User: A leucine sits exposed on a helix of an Acetobacteraceae aryl-sulfate sulfotransferase, in a hydrophobic patch flanked by arginines. What does this site want from a nanobody?

The target is: MRHLVKRSFSLAGHRTSVALEPDFWTALEGMALRRNLPLARLVAEVDAARTETGMPLASSLRLLALADARKAAQGVAQSGETA

The starting binder is: EVQLVESGGGLVQPGGSLRLSCAASGFTFEDYFMSWVRQAPGKGLEWVATIDPDEDMIDYVDSVKGRFTISRDNAKKSLYLQMNSLRAEDTAVYYCARHDKKNPLKIYRGQGTLVTVSS

A model of the two together, with the target as the first chain:
């Protein structure tokens, strides 16, 4: 059984529910804050952009969150080498 | 130059199996999220599966869960898709796809390999 947290968004005039593991929501909230955007705006941007891959919204959000976390980890490791 | 070359497609009966391969060159394969996407005749592109660089996160579209397995070999710069219990609705051109680092929702895909599931 997966431990998913469901959140609802108004996307293109429709209520859409997204279920993700809590760590993904935390990562997405962090991304939204860094971009000075409400989480709902970030989710709407991903929903619009995902047509390129054909990925469902939840899968697209997980991918984005994980890719962002990896970039942060790589950036810290590289920066640490120069101090 | 970035290249993705898919192979392993063919004609197979329902219930059969195929293993697709993708040979990558021209980039640091082991640093990229990779996916399989497919396009059935007359349909839009459908995402099938994604695997992260360390094989820690693997995700599938619901219609293939339990039947398909994505894998990678970073030493060989290769991506794989094991397809079991194939159905007619799996008929499509299958593409190996690399996700962009700056915008992970953008993909670069190869030329594809045709899988036909028919009696």
């Amino acid at each position: 059984m997966r431990h998913l947290v469901k959140r609802s968004f108004s996307l293109a005039g429709h209520r859409t529910s997204v279920a993700l593991e809590p760590d993904f929501w935390t990562a997405l909230e962090g991304m939204a804050l860094r971009r000075n955007l409400p989480l709902a705006r970030l989710v709407a941007e991903v929903d619009a952009a995902r047509t390129e891959t054909g990925m469902p919204l939840a899968s697209s959000l997980r991918l984005l969150a994980l890719a962002d976390a990896r970039k942060a980890a790589q950036g810290v490791a590289q920066s640490g080498e120069t101090a | 130059e970035v290249q993705l070359v898919e192979s392993g497609g063919g004609l197979v009966q329902p219930g059969g199996s195929l293993r697709l391969s993708c040979a990558a060159s021209g980039f640091t394969f082991e640093d990229y999220f990779m996916s399989w996407v497919r396009q059935a005749p007359g349909k839009g592109l459908e995402w099938v599966a994604t695997i992260d660089p360390d094989e820690d996160m693997i995700d599938y579209v619901d219609s293939v869960k339990g039947r398909f397995t994505i894998s990678r070999d970073n030493a060989k710069k290769s991506l794989y898709l094991q397809m079991n219990s194939l159905r007619a609705e799996d008929t499509a051109v299958y593409y190996c796809a690399r996700h962009d680092k700056k915008n992970p929702l953008k993909i670069y895909r190869g030329q594809g390999t045709l899988v036909t599931v028919s009696s």

Expert: That leucine is target L63, and all three of the binder's CDR loops reach it. Numbering runs sequentially along each chain, not by an antibody scheme. Every structure and outcome here is computed, with none measured experimentally.

User: Binder P53 rests on target R70, M57 on target R62, L63 and L66, and H99 on target L63. Are P53E, M57L and H99L together expected to increase affinity?

Expert: No, a decrease is expected. The mutant has no reliable pose, so contacts cannot explain it. The starting design remains the reference, the best so far, on which each new mutant is built.

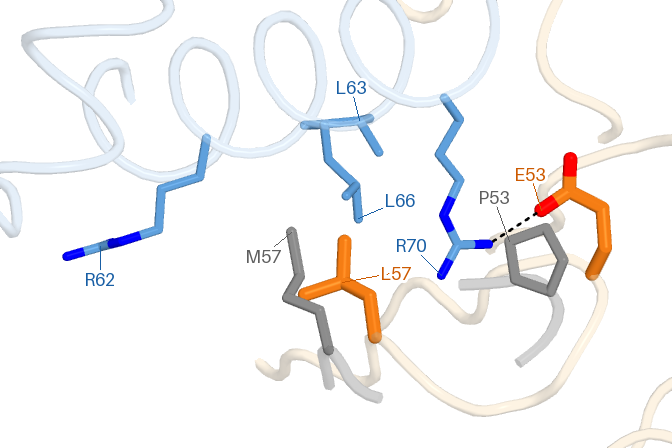
M57L and P53E near target R62, L63, L66 and R70, with old side chains gray, new ones orange and target residues blue. These views use one predicted model apiece and draw its polar contacts as dashes; a bond that most other predictions lack is treated as absent in the text.

User: In CDR3, K101 and K102 graze target K71, and K106 lies against target E52. Do K101N, K102D and K106R strengthen binding?

Expert: Yes, predicted binding strengthens, and this becomes the reference. D102 forms a salt bridge with target K71, N101 and R106 keep the old contacts, and binder F33 leaves target R70. Less positive charge beside a lysine may help, but no mutation is isolated.

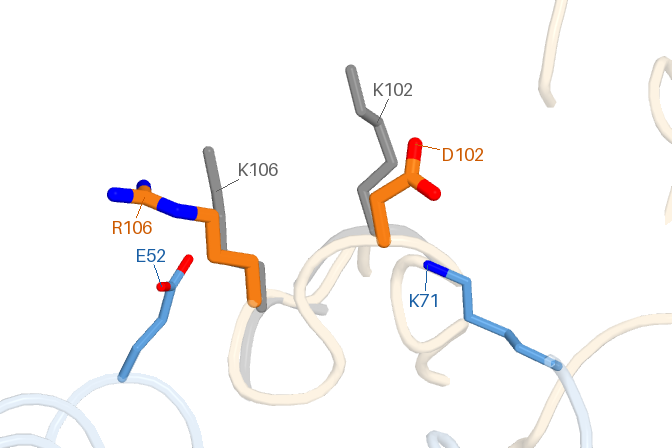
K106R and K102D with target E52 and K71.

User: D102 has that bridge, R106 meets target E52, and I107 meets target T53. How does a D102P, R106K, I107M mutant compare?

Expert: It is predicted to fall short of the reference. P102 touches target K71 and makes a backbone hydrogen bond but no bridge, K106 hardly reaches target E52, and M107 stays on target T53. Several small losses may add up.

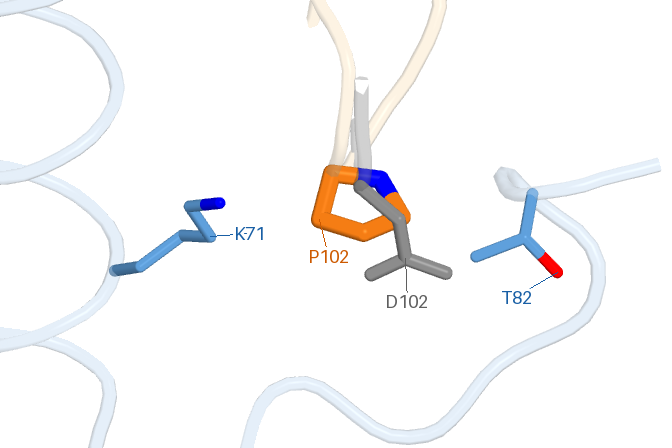
D102P with target K71 and T82.

User: D31 brushes target R70, P104 covers target L63, L64 and A67, and I107 contacts target T53. Do D31Q, P104I and I107S reduce the binder's hold?

Expert: Yes, the modelled hold is reduced. I104 keeps proline's partners, but Q31 has no lasting contact, S107 only skims target T53, and binder R106 leaves target E52. Lost loop rigidity or lost bulk at 107 could be responsible.

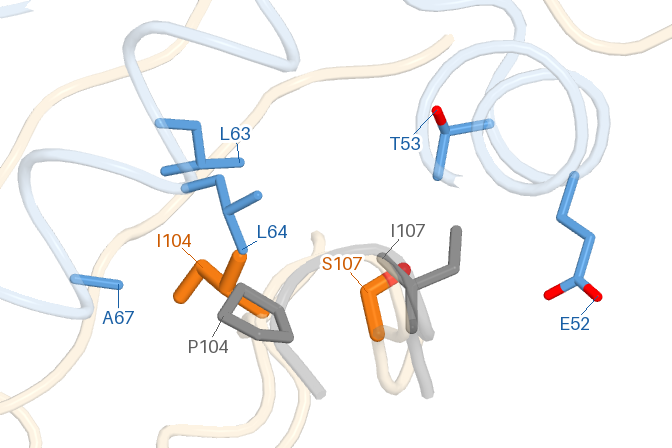
P104I and I107S with target E52, T53, L63, L64 and A67.

User: Binder D59 hydrogen-bonds to target S59 and pairs with target R62, while R106 and I107 lie on target E52 and T53. Give me a call on D59T, R106Y and I107K: keep, cut or indifferent?

Expert: Cut; predicted binding worsens sharply, and no dependable pose emerges. Removing an acid beside an arginine and putting charge into a packing position are plausible causes.

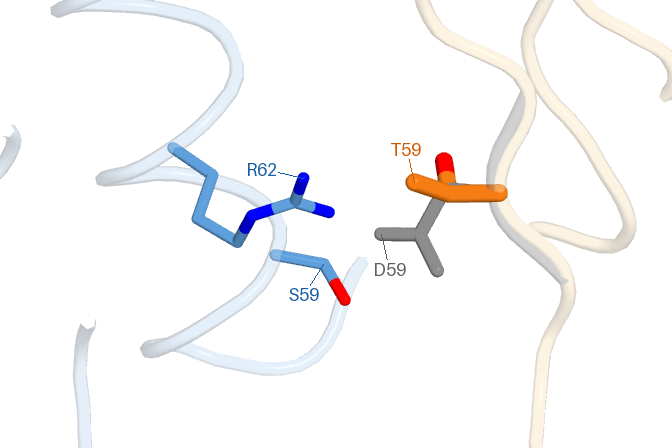
D59T, laid onto the earlier design's pose, with target S59 and R62.

User: In the reference, M57 of CDR2 leans on target L66. Does M57Y improve binding?

Expert: Yes, computed binding improves, and Y57 is carried forward. It spans target R62 and L66, and framework W47 gains a backbone hydrogen bond with target T53. The broad ring probably suits both the leucine and the arginine's hydrocarbon stem, outweighing the loss of binder D59's bridge and R106's contact with target E52.

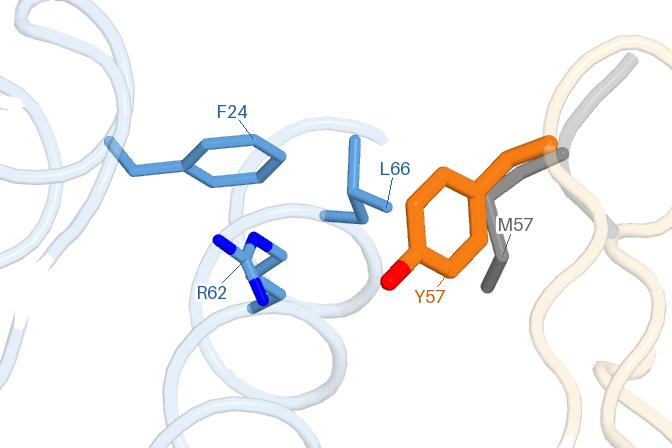
M57Y with target F24, R62 and L66.

User: Y57 now covers those two residues, while D31 and N101 graze target R70 and K71 respectively. Are D31I, Y57L and N101Q expected to increase affinity?

Expert: No, a decrease is expected. L57 keeps both partners, I31 has no stable one, and Q101 makes a backbone hydrogen bond with target K71 as binder D102's bridge disappears. Leucine may replace the ring poorly, though the other mutations could contribute.

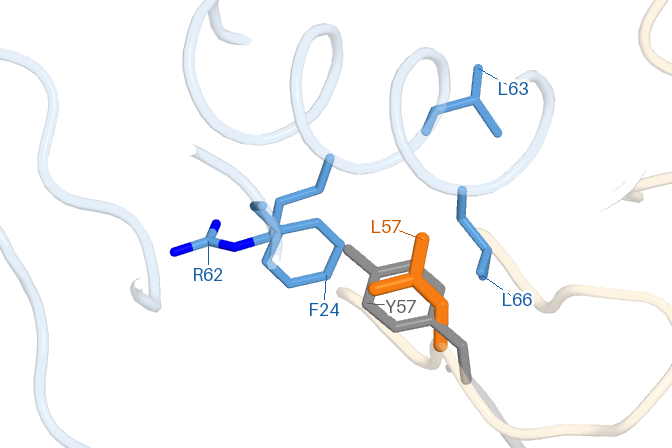
Y57L with target F24, R62, L63 and L66.

User: F33 in CDR1 covers target L63, L66 and A67, P53 meets target R70, and L105 sits against target V46 and S60. Do F33V, P53E and L105D strengthen binding?

Expert: No, predicted binding gets much weaker. With no trustworthy pose, the cause is uncertain, but an aspartate facing a valine would probably shed water for little return.

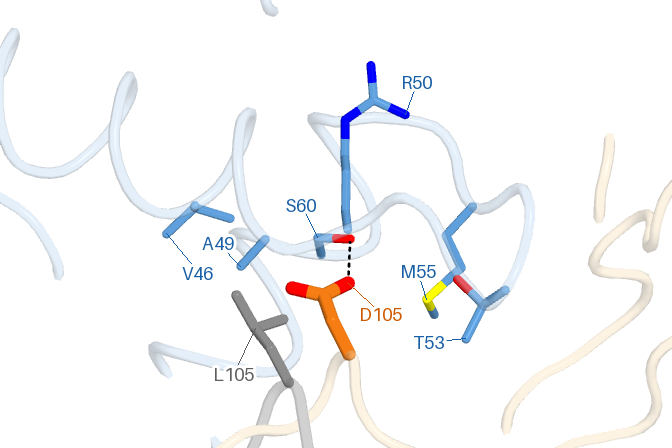
L105D with target V46, A49, R50 and S60.

User: How does F33E alone compare, replacing the ring on target L63, L66 and A67?

Expert: It falls far short of the reference in predicted affinity. E33 reaches only target L63, and a carboxylate likely suits this nonpolar patch badly.

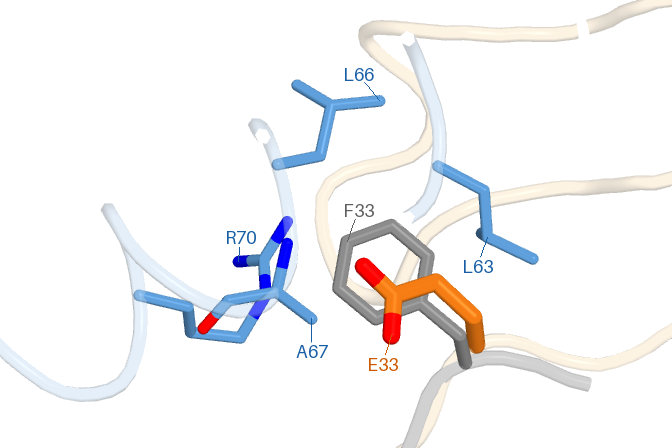
F33E with target L63, L66, A67 and R70.

User: Does F33A, removing the same ring without adding charge, reduce the hold?

Expert: Yes, the computed hold is greatly reduced. A33 scarcely reaches target L63, which suggests that the ring's packing is lost with nothing to compensate.

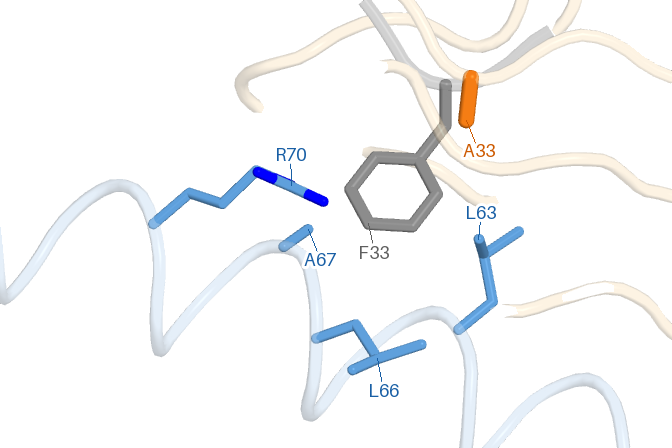
F33A with target L63, L66, A67 and R70.

User: Y57 lies on target R62 and L66, N101 brushes target K71, and D102 pairs with that lysine. Keep, cut or indifferent on Y57M, N101K and D102K?

Expert: Cut; modelled binding is far worse. M57 contacts target L63 and L66 and binder D59 regains its bridge, but both new lysines only skim target K71. Losing the ring probably hurts, perhaps compounded by clustered positive charge.

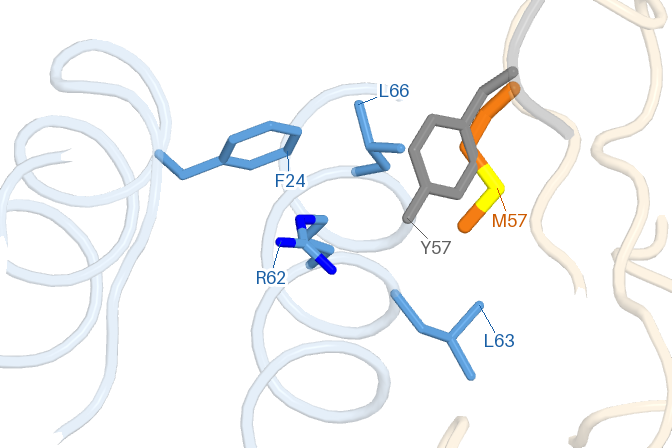
Y57M with target F24, R62, L63 and L66.

User: F33 covers the hydrophobic patch, D54 pairs with target R70, and binder D59 hydrogen-bonds to target S59. Do F33Y, D54R and D59E improve binding?

Expert: No, predicted binding is on a par, so the reference stays. Y33 preserves the packing, and E59 keeps the hydrogen bond while bridging to target R62. R54 brings like charge near target R70, which binder D31 now pairs with. Gains and losses may cancel.

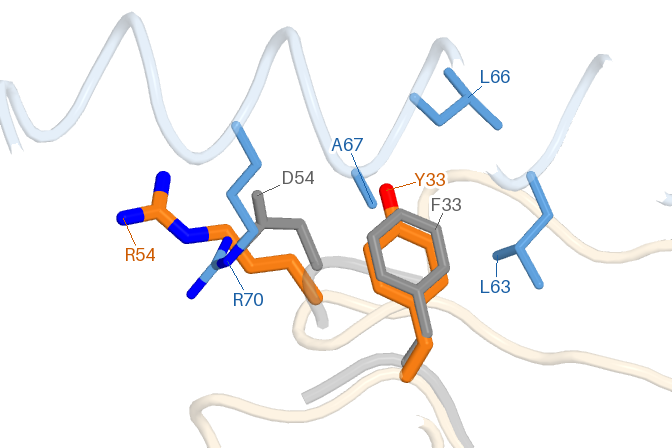
F33Y and D54R with target L63, L66, A67 and R70.

User: With F33 on that patch, N101 grazing target K71 and L105 on target V46 and S60, are F33A, N101D and L105N expected to increase affinity?

Expert: No, a large decrease is expected. N105 hydrogen-bonds to target S60 and the V46 backbone, and D101 meets target A67 and K71. However, A33 retains only target L63, and binder P104 leaves target A67. The new polar contacts apparently cannot repay the lost packing.

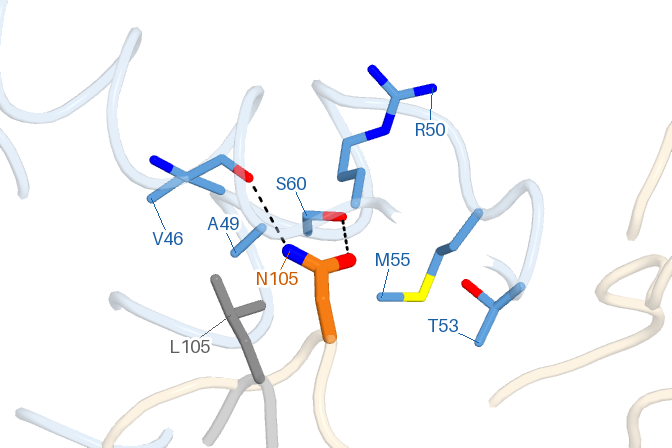
L105N with target V46, A49, R50 and S60.

User: D31 and N101 lightly touch target R70 and K71, and I107 rests on target T53. Do D31T, N101W and I107H strengthen binding?

Expert: No, computed binding gets weaker. W101 lies against target K71 and Q74, H107 stays on target T53, and T31 has no steady partner. Binder W47's backbone bond and D102's bridge both vanish, so the larger side chains may disturb the fit.

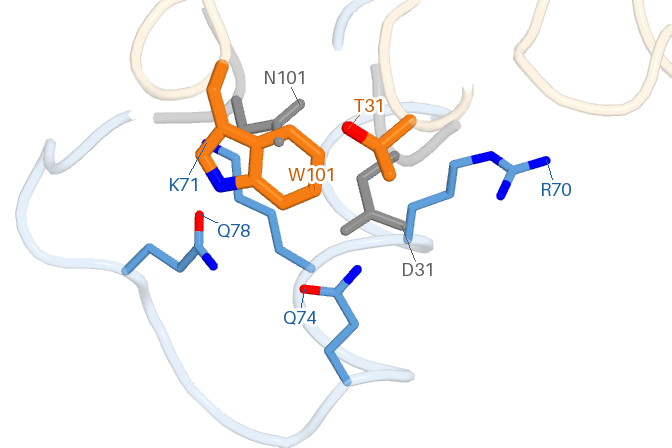
N101W and D31T with target R70, K71, Q74 and Q78.

User: How does D102K alone compare, given D102's salt bridge to target K71?

Expert: It is predicted to match the reference closely and is not carried forward. K102 barely reaches target K71, so the bridge seems to matter little by itself and is unlikely to explain the earlier shifts alone.

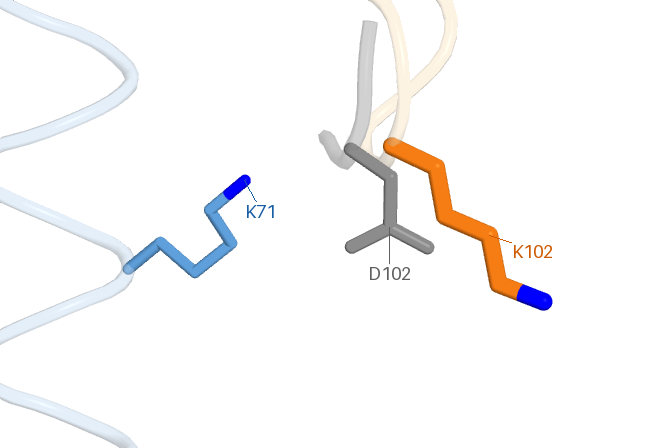
D102K with target K71.

User: P53 sits against target R70. Does P53Y reduce the hold?

Expert: Yes, the predicted hold is reduced. Y53 still meets target R70, so the contacts offer no explanation. Proline may help shape CDR2.

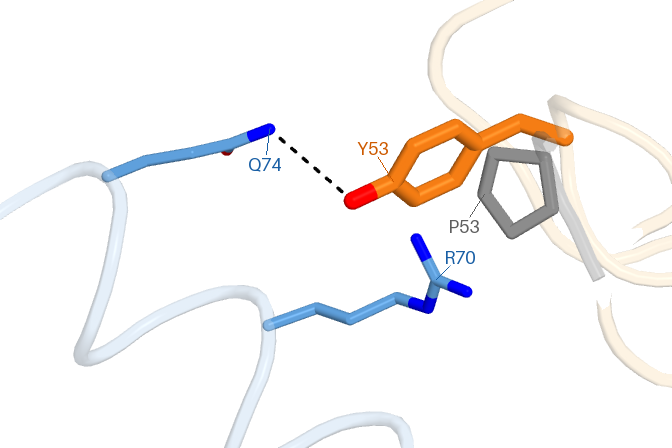
P53Y with target R70 and Q74.

User: E30 brushes target R70, F33 covers target L63, L66 and A67, and L105 contacts target V46 and S60. What is the call on E30S, F33A and L105G?

Expert: Keep; predicted binding improves, making this the reference. S30 has no lasting contact, A33 touches only target L63, and G105 skims target V46, A49 and R50. In the framework, V37 and W47 gain packing against target T53 and L45 against target E52, although W47 leaves target S59 and CDR3's P104 leaves target A67. Smaller side chains may let the binder settle differently. Since F33A alone is strongly unfavorable, the gain appears to depend on its companions.

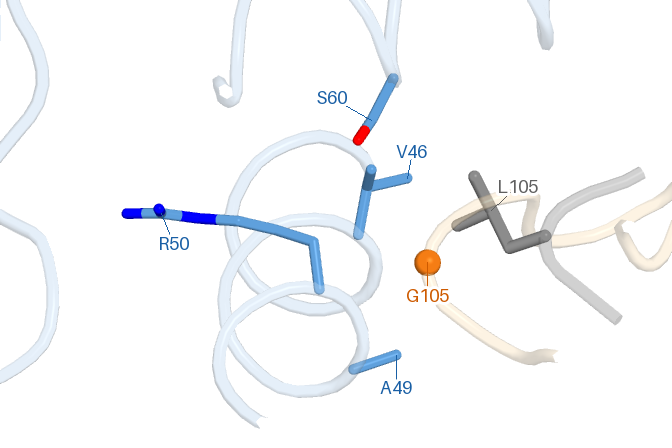
L105G with target V46, A49, R50 and S60.

User: I107 still rests on target T53. Does I107Y improve binding?

Expert: No, modelled binding declines. Y107 keeps that contact and adds a hydrogen bond to target E52, so the contacts do not account for the drop. The ring might crowd the nearby framework.

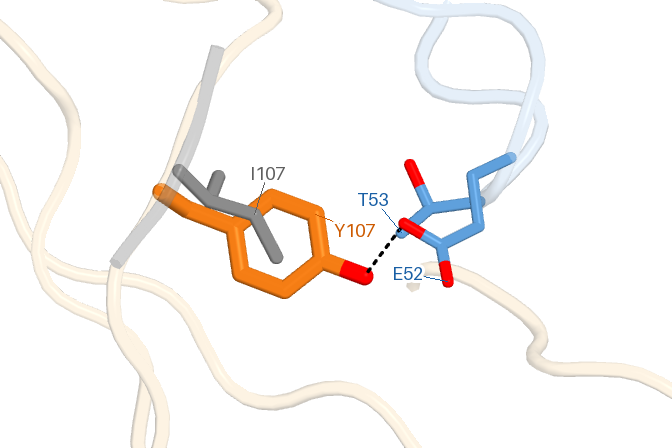
I107Y with target E52 and T53.

User: Which design comes out best, and what does this target want?

Expert: The best carries E30S, F33A, M57Y, K101N, K102D, L105G and K106R. It is predicted to bind far better than the start, with a confidently modelled interface.

Its sequence is: EVQLVESGGGLVQPGGSLRLSCAASGFTFSDYAMSWVRQAPGKGLEWVATIDPDEDYIDYVDSVKGRFTISRDNAKKSLYLQMNSLRAEDTAVYYCARHDNDNPGRIYRGQGTLVTVSS

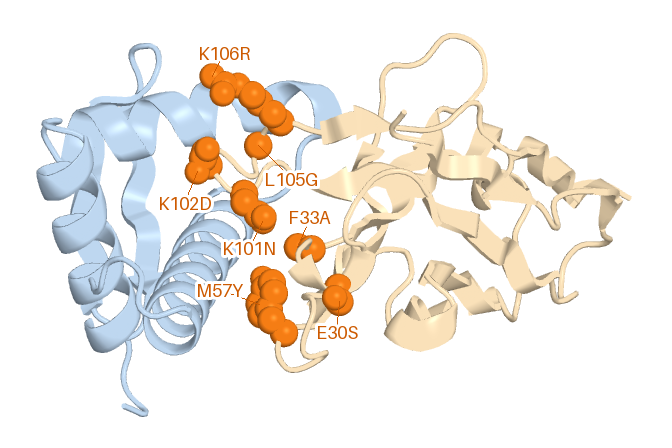
The whole final complex, with the target pale blue, the binder pale orange and side chains that differ from the start as orange spheres.

The predictions favor surrounding target L63, here with binder A33, T50, Y57, H99 and P104. Tyrosine at 57 is the one gain shown in isolation, and in this design it spans target S59, R62, L63 and L66. Around the target loop, framework V37, L45 and W47 share contacts with target E52, T53, M55 and P56, helped by I107. Every mutant replacing that isoleucine, or the proline at 53 or 104, fares worse, though mostly alongside other mutations.

At the rim, the predictions accommodate polar side chains: binder D59 hydrogen-bonds to target S59, D31 to target Q74, and D102 now pairs with target R35. Individual salt bridges appear negotiable, and extra hydrogen bonds guarantee nothing.

Binder positions 33 and 105 are best considered together. The predictions favor either an aromatic ring at 33 with leucine at 105 or, better, alanine and glycine there with serine at 30. They disfavor an acid at 33, shrinking that ring on its own, and the combinations that put aspartate or asparagine at 105.